The binder covers a surface of its target, a PqqD family protein from Actinomycetes, where a strand and the loop after it lie beside a group of helices. Hydrophobic side chains form the middle of this patch, with charged and polar groups around them. Every structure and binding outcome here is computed, and nothing has been measured.

Target sequence: MRTTPAPGVTSRILENGHLELFVGDTGRRLQWGRVSAAVWIALRQHRGQCTAAADMLADLWDIDRINMRTEVEIRVDEWCDAGLMCRERD

Starting binder, a 94-residue minibinder: SRMIRAVRATARRMGVPEDEAKYLTLVVKLFIVHIRDTLAPLSPERAREIFREEERRFVDFLASLPDDTNLLKAVARYQHRAIDRLPPRVARLL

Co-folded model of the target and the binder:
């Protein structure tokens, strides 16, 4: 599965380490903790390839790959449901 | 990447805990993504020139930091300001 940020959504890391997503259409700013930030970053680095992003984080944190893939999928579902991220085929 | 090596070396110099150092590496990876996204409309040669200059500036910035700096805060603040300086924001170059 491959994902992309929704159109008009931009990101930055705040001084406390949290992820901020800015929705240009509405002017809303939404904050996410560091684990979610790491997932977002991994997806951006791996061109939205969920498996590759999860495997990188699993290696970085020495966590089981299946568990990390689940954590990525949960966050992708949440971001897609909120209109912050889009899925591409499969 | 030179930026990743620099932030890791800086984290070691400052005695940053391993978990925070790993997170800092991710933060710098996002910075690299944002720079490349901002430079994507430019020719490859122009983009490479600007990226190398931003790389040099970031490395110099890290080297300038006192050992008691809150490294995550400093890097996050730097990234926000650095992106604002990049093309296509032509006005900030004048």
């Amino acid at each position: 599965m491959r994902t992309t940020p929704a159109p008009g959504v931009t990101s930055r890391i705040l001084e406390n380490g949290h992820l901020e997503l800015f929705v240009g259409d509405t002017g809303r700013r939404l904050q996410w903790g560091r684990v979610s930030a790491a997932v977002w970053i991994a997806l951006r680095q791996h061109r939205g390839q969920c498996t590759a992003a999860a495997d990188m984080l699993a290696d970085l944190w020495d966590i089981d790959r299946i568990n990390m893939r689940t954590e990525v999928e949960i966050r992708v579902d949440e971001w897609c449901d909120a209109g912050l991220m889009c899925r591409e085929r499969d | 990447s030179r930026m990743i090596r620099a932030v890791r070396a800086t984290a070691r110099r400052m005695g940053v805990p391993e978990d925070e150092a790993k997170y800092l590496t991710l933060v710098v990876k996002l910075f690299i993504v944002h720079i490349r996204d901002t430079l994507a409309p430019l020719s490859p040669e122009r983009a490479r020139e600007i990226f190398r200059e931003e790389e040099r500036r970031f490395v110099d910035f890290l080297a300038s930091l006192p050992d008691d700096t809150n490294l995550l805060k400093a890097v996050a603040r730097y990234q926000h300001r650095a992106i604002d300086r990049l093309p296509p924001r032509v006005a900030r170059l004048l």

Binder helix 2 lies across target I13, A38, I41, L57 and L60, while helix 4 follows the target's strand and loop from R12 to G17. Each round mutates the template, meaning the best binder so far, and is compared with it.

Round 1 is Y23F/K29G/L30F in helix 2. Binder Y23 rests on target G17, R34 and A37 and hydrogen-bonds to the G17 backbone, K29 touches target Q45, and L30 sits on target I13, I41 and R44. The mutations leave the predicted hold on the target looser. Both phenylalanines keep the old packing partners and binder A76 reaches target E15, but G29 scarcely meets target Q45 and binder V33 leaves target R44. Hydrogen bonds to target G17 and S11 vanish without replacement, which may explain the loss.

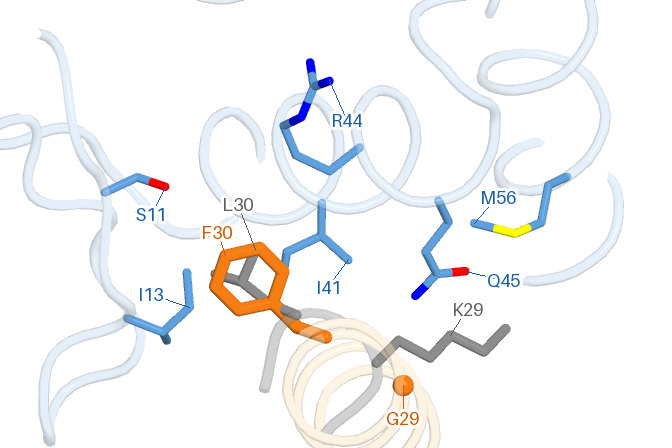
L30F and K29G near target I13, I41, R44 and Q45, with old side chains gray, new ones orange and target residues blue. In every panel, a dashed line is a polar contact in that particular model; the discussion ignores those that don't recur across predictions.

Round 2, Y23F/T69E/H80N, removes the hydroxyl bonded to target G17, changes a loop residue with no lasting contact, and replaces a helix 4 histidine that hydrogen-bonds to target R12. The model suggests that affinity ends up lower than before. Binder N80 bonds to the target I13 backbone and binder D84 pairs with target R12, while target G17 loses both its hydrogen bond and its contact with binder L72. This mixed exchange does not clearly explain the result.

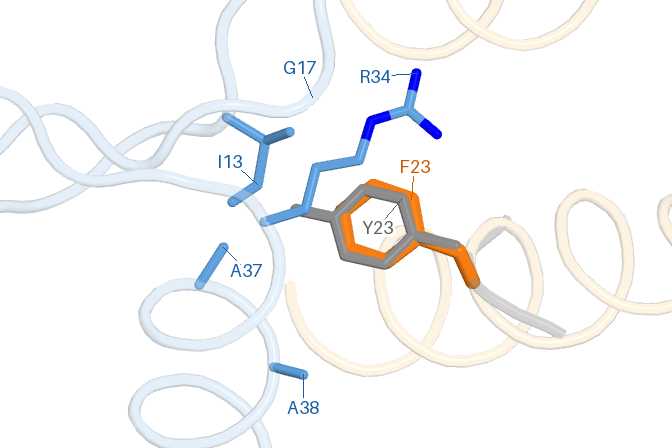
Y23F beside target G17, R34 and A37.

Round 3 is V33W/H34Y/R77K. In the template, V33 touches target R44, H34 hydrogen-bonds to target S11, and R77 forms a salt bridge with target E15. Per the model, the set probably lowers affinity sharply. No reliable bound arrangement emerges, perhaps because two larger neighboring rings crowd this end of helix 2.

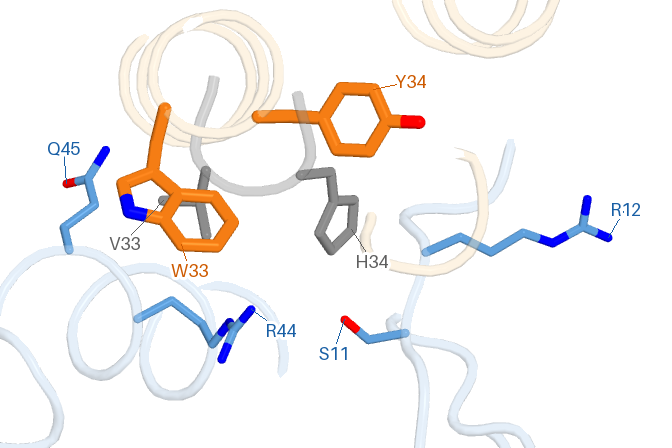
V33W and H34Y near target S11, R12, R44 and Q45.

Round 4, E20D/V33N/D37Y, alters the salt bridges from E20 to target R34 and from D37 to target R44, along with the valine touching that second arginine. In the prediction, it appears to compromise binding severely. The binder cannot be placed with confidence. Shortening one acid and removing the other plausibly weakens charge pairing at both ends of the helix.

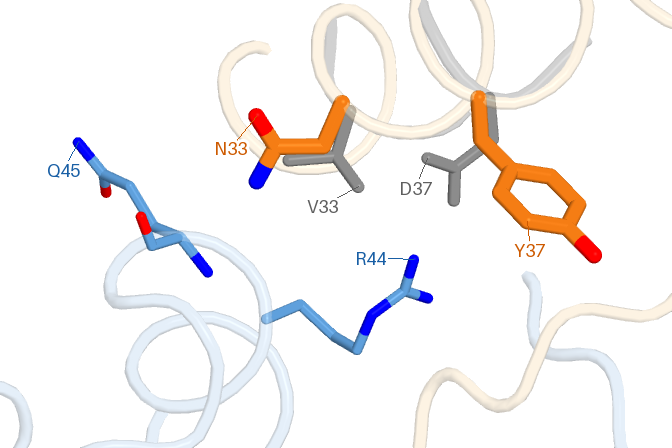
V33N and D37Y overlaid on the template's pose, by target R44 and Q45.

Round 5 is K22Y/Y23E/H80E. Binder K22 lies against target L60 and bonds to its backbone, Y23 covers target G17, R34 and A37, and H80 bonds to target R12. Predicted binding is far lower, with no dependable structure for the complex. One possible cause is the cost of burying a charged glutamate where an aromatic ring sits.

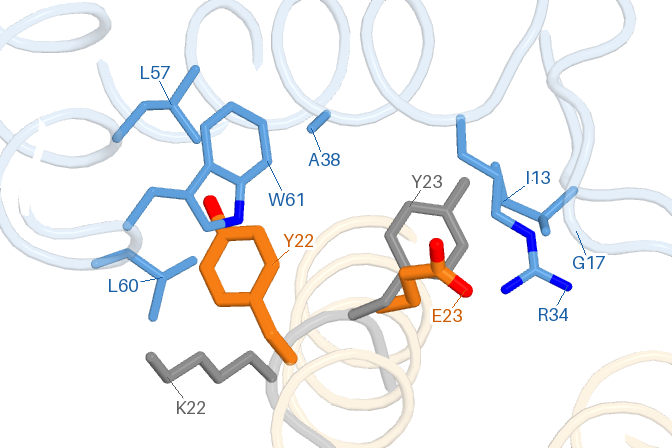
Y23E and K22Y overlaid on the template's pose, among target G17, R34, L60 and W61.

Round 6, Y23V/L72Y/K73H, changes Y23 and L72, which both touch target G17, and K73, which leans on target E15. As modelled, this is a large loss for binding. The binder's placement becomes uncertain. Valine may be too short to fill the tyrosine's space, though the helix 4 mutations could also contribute.

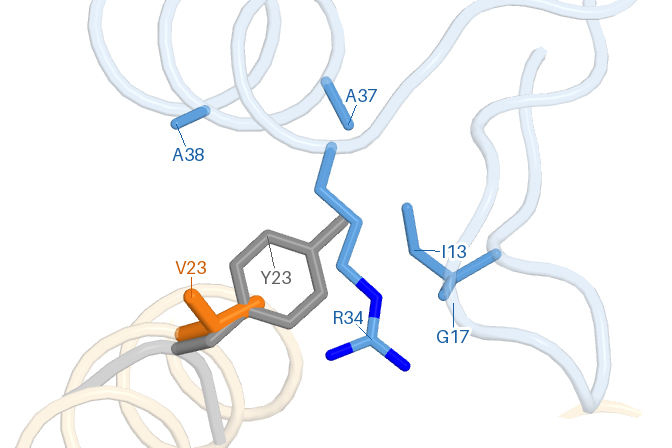
Y23V overlaid on the template's pose, near target G17, R34 and A37.

Round 7 applies Y23F/L30F/H80N, still to the starting design. Y23 bonds to target G17, L30 contacts target I13, I41 and R44, and H80 bonds to target R12. The combination leaves the predicted hold tighter, and it becomes the template.

Binder F23 keeps the ring's packing, F30 spreads over target S11, R12, I13 and I41, and N80 bonds to the target I13 backbone. Binder A76 meets target E15 and binder D84 pairs with target R12, although the hydrogen bonds to target G17 and S11 are gone. Each mutation has already appeared in a losing set, so the benefit seems to depend on context. The larger ring and the amide, which suits a strand's exposed backbone, may engage the strand best together.

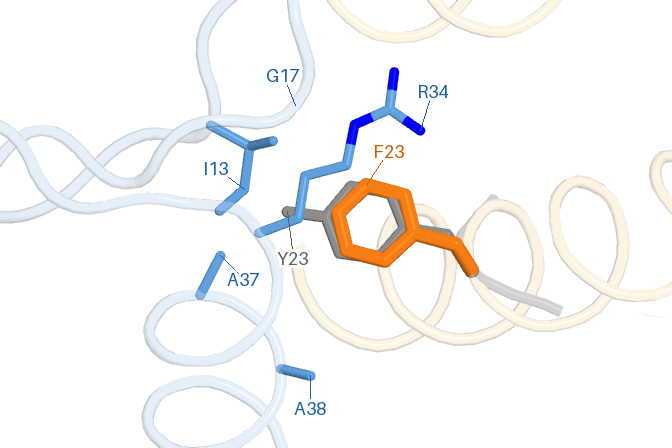
Y23F with target I13, G17, R34, A37 and A38.

Round 8 is L26V/V33K/A76L. Binder L26 nestles among target A38, I41, L57 and L60, V33 now only grazes target R44 and Q45, and A76 touches target E15. The model suggests affinity far below the template's. The binder shifts: V26 trades target L57 for W61, K33 meets target Q45, and L76 just brushes target L14. Binder K22 releases target L60, and binder V27 releases target I13. Less bulk at the center and more on helix 4 may tip the binder out of its seat.

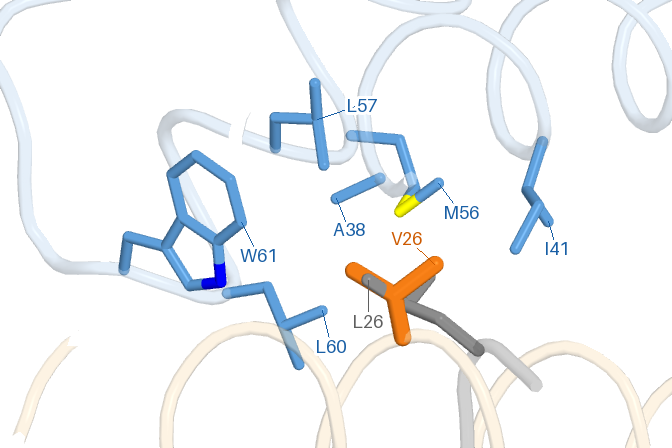
L26V among target A38, I41, L57, L60 and W61.

Round 9 is R8E/K29S/K73Q. R8 in helix 1 has no stable partner on the target, K29 touches target Q45, and K73 touches target E15. Per the model, these mutations probably do not alter affinity, and the template stays. Q73 keeps its contact, S29 nearly loses its own, and binder L26 picks up target M56. Neither lysine's charge seems essential.

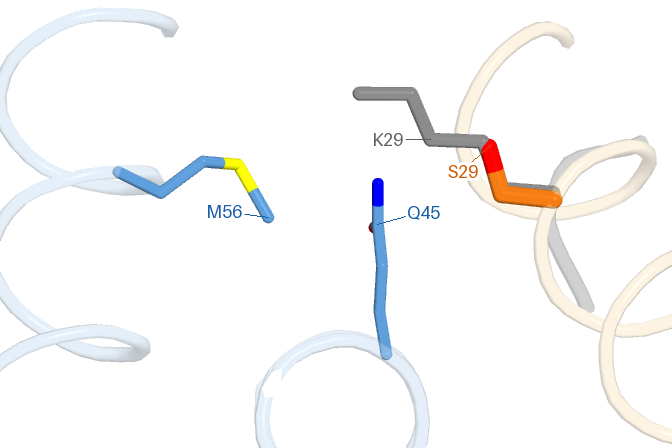
K29S beside target Q45 and M56.

Round 10, F23T/R77F/N80T, replaces the ring on target G17, R34 and A37, the arginine paired with target E15, and the amide bonded to target I13. The computed effect appears to be badly compromised binding. No trustworthy docked structure results, possibly because both contacting helices give up anchors at once.

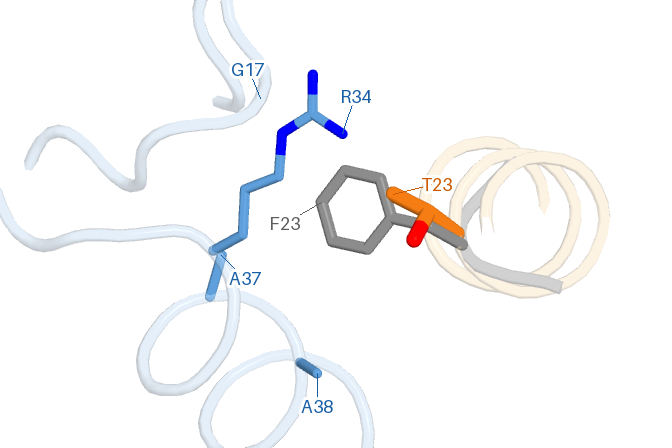
F23T overlaid on the template's pose, by target G17, R34 and A37.

Round 11 is K22V/K29Y/D37Y, at helix 2 residues that meet target L60, Q45 and R44 respectively. Expected binding is much lower, and the binding mode is unresolved. Valine cannot supply lysine's side-chain hydrogen bond and tyrosine cannot form aspartate's salt bridge, so either could be responsible.

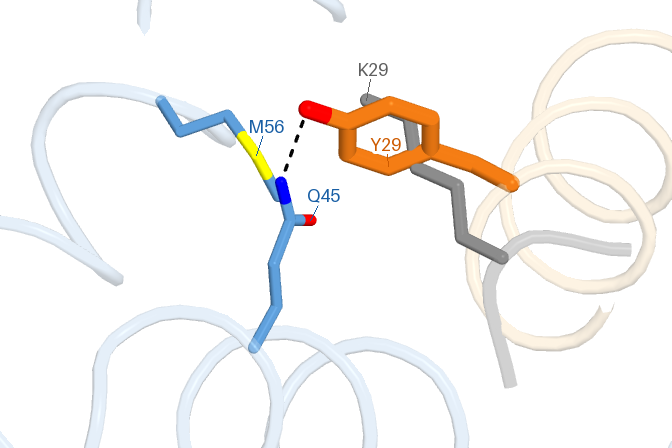
K29Y beside target Q45 and M56.

Round 12 is K22D/L72I/N80V. K22 and N80 bond to the backbone of target L60 and I13 respectively, while L72 only skims the target's loop and R34. Read from the predictions, this is a heavy loss for binding. The model finds no convincing placement. Aspartate and valine side chains cannot donate hydrogen bonds, which probably matters at these backbone contacts.

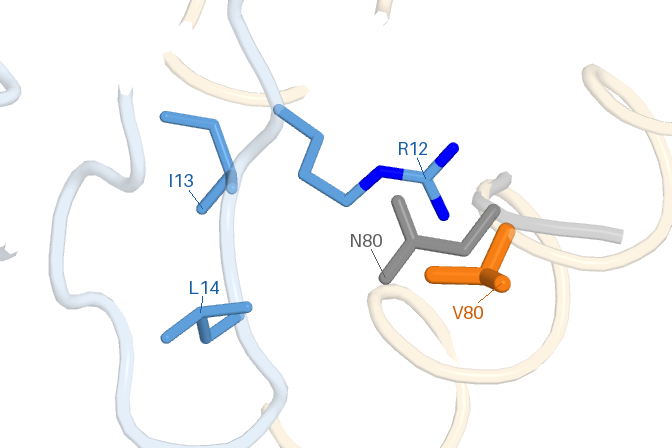
N80V overlaid on the template's pose, along target R12, I13 and L14.

Round 13, E20W/K22M/L26I, changes the acid paired with target R34, the lysine on target L60, and the leucine among target A38, I41, L57 and L60. It leaves the predicted hold far looser. The new contacts cannot be read reliably, but losing polar anchors while reshaping a central side chain is a plausible cause.

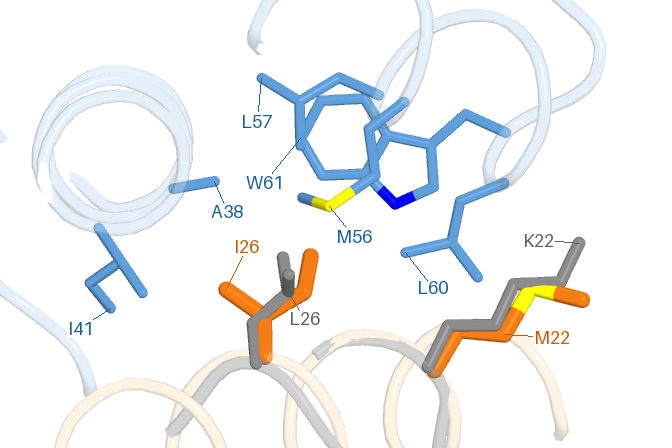
L26I and K22M near target A38, I41, L57 and L60.

Round 14 is K29G/H34N/R57E. K29 touches target Q45, while neither H34 nor R57, which lies in binder helix 3, keeps a consistent contact. The model suggests that affinity is higher than before, and this design becomes the template. Binder N34 hydrogen-bonds to target R44, binder F30 now also lies against that arginine, and G29 hardly reaches target Q45. Closer engagement of the arginine is the likeliest reason, though no variant tests H34N alone.

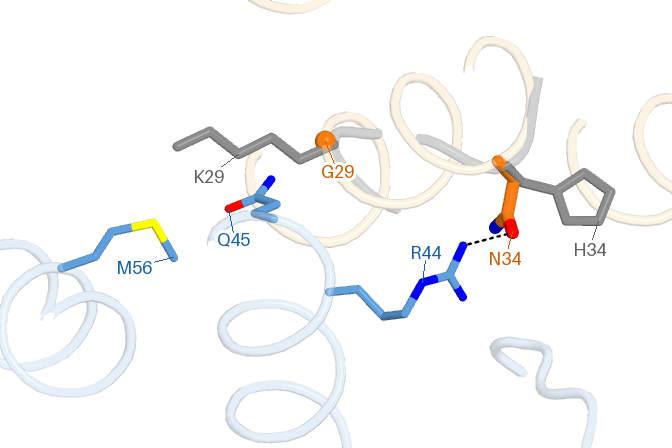
K29G and H34N near target R44, Q45 and M56.

Round 15, F23W/L26F/F30Y, enlarges the hydrophobic row of helix 2. F23 covers target G17, R34 and A37, L26 sits between the target's helices, and F30 spans from the strand to target I41 and R44. Per the model, the set probably lowers affinity greatly. No well-defined complex is predicted, suggesting that at least one of these sites has little spare room.

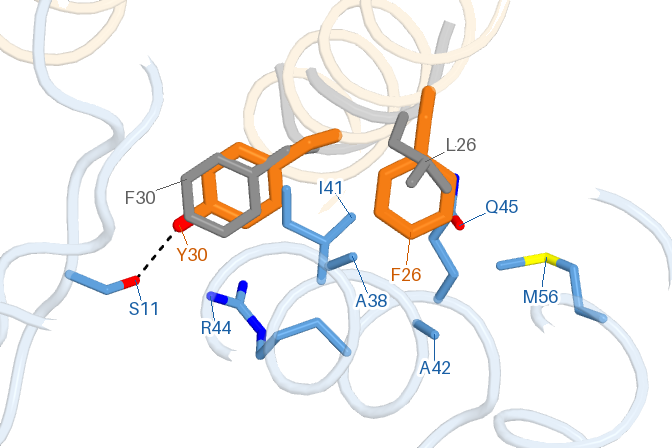
L26F and F30Y among target S11, A38, I41 and R44.

Round 16 is E20D/L26M/F30T, at the salt bridge to target R34, the leucine on target A38, I41, L57 and L60, and the ring reaching the strand. In the prediction, binding appears to be strongly compromised. D20 and M26 keep their predecessors' partners, but T30 retains only target I41, and binder V33 leaves target R44. The lost reach of the ring is the most likely cause.

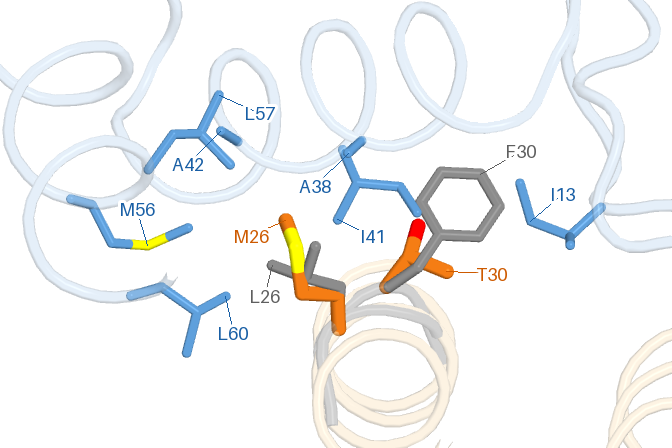
L26M and F30T among target I13, A38, I41, L57 and L60.

Round 17 is E20K/V27I/D37S. The two acids pair with target R34 and R44, and V27 touches target I13. Computed binding is much lower. K20 puts a positive charge near target R34, S37 makes no lasting contact, and I27 keeps the valine's partner. Binder F23 and L26 both gain contact with target W61, but the extra packing apparently cannot offset repulsion and lost salt bridges.

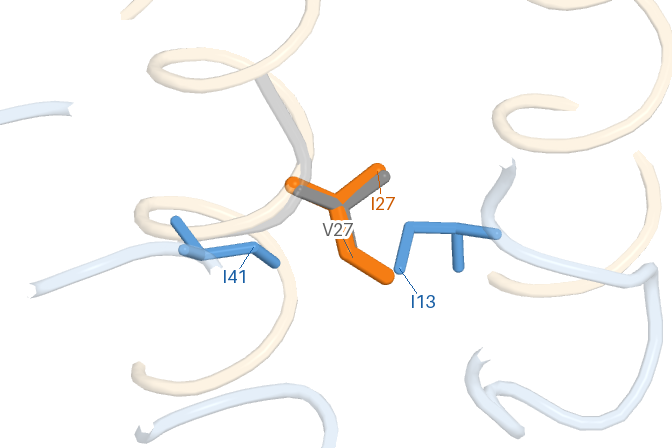
V27I beside target I13 and I41.

Round 18 is L26Y/F30L/A76M. L26 and F30 share target I41 in the hydrophobic center, and A76 touches target E15. As modelled, this is a major loss for binding, and the binder has no settled position. Tyrosine and methionine may overfill their sites while leucine covers less than the ring.

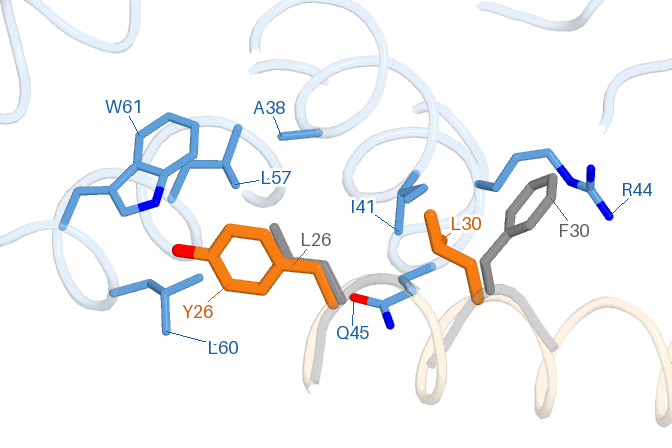
F30L and L26Y overlaid on the template's pose, among target A38, I41, R44, L57 and L60.

The best design overall is the round 14 template, which carries Y23F/L30F/H80N from round 7 plus K29G/H34N/R57E. It is predicted to bind better than the start, and its interface is modelled with confidence.

Final binder: SRMIRAVRATARRMGVPEDEAKFLTLVVGFFIVNIRDTLAPLSPERAREIFREEEREFVDFLASLPDDTNLLKAVARYQNRAIDRLPPRVARLL

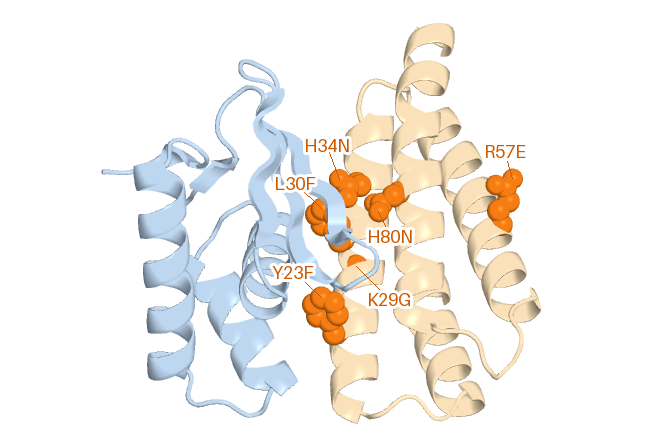
The final complex, with the target pale blue, the binder pale orange and side chains that differ from the start as orange spheres.

The predictions favor a closely fitted hydrophobic row on binder helix 2: phenylalanine at 23 against target G17, R34 and A37, leucine at 26 between the target's helices, valine at 27 on target I13, and phenylalanine at 30 reaching from target I41 to the strand. Around it they favor complementary charges, with binder E20, D37 and D84 facing target R34, R44 and R12, and binder R77 facing target E15. Hydrogen bonds complete the site, from binder K22 and N80 to the target's backbone and from binder N34 to target R44. Binder positions 29 and 73 appear more tolerant.

Because mutations always come in groups here, each preference is an inference. The predictions disfavor sets that shrink or further enlarge the central side chains, add bulk at binder position 76, remove the hydrogen-bond donors at 22 and 80, or neutralize or reverse the acids facing the target's arginines.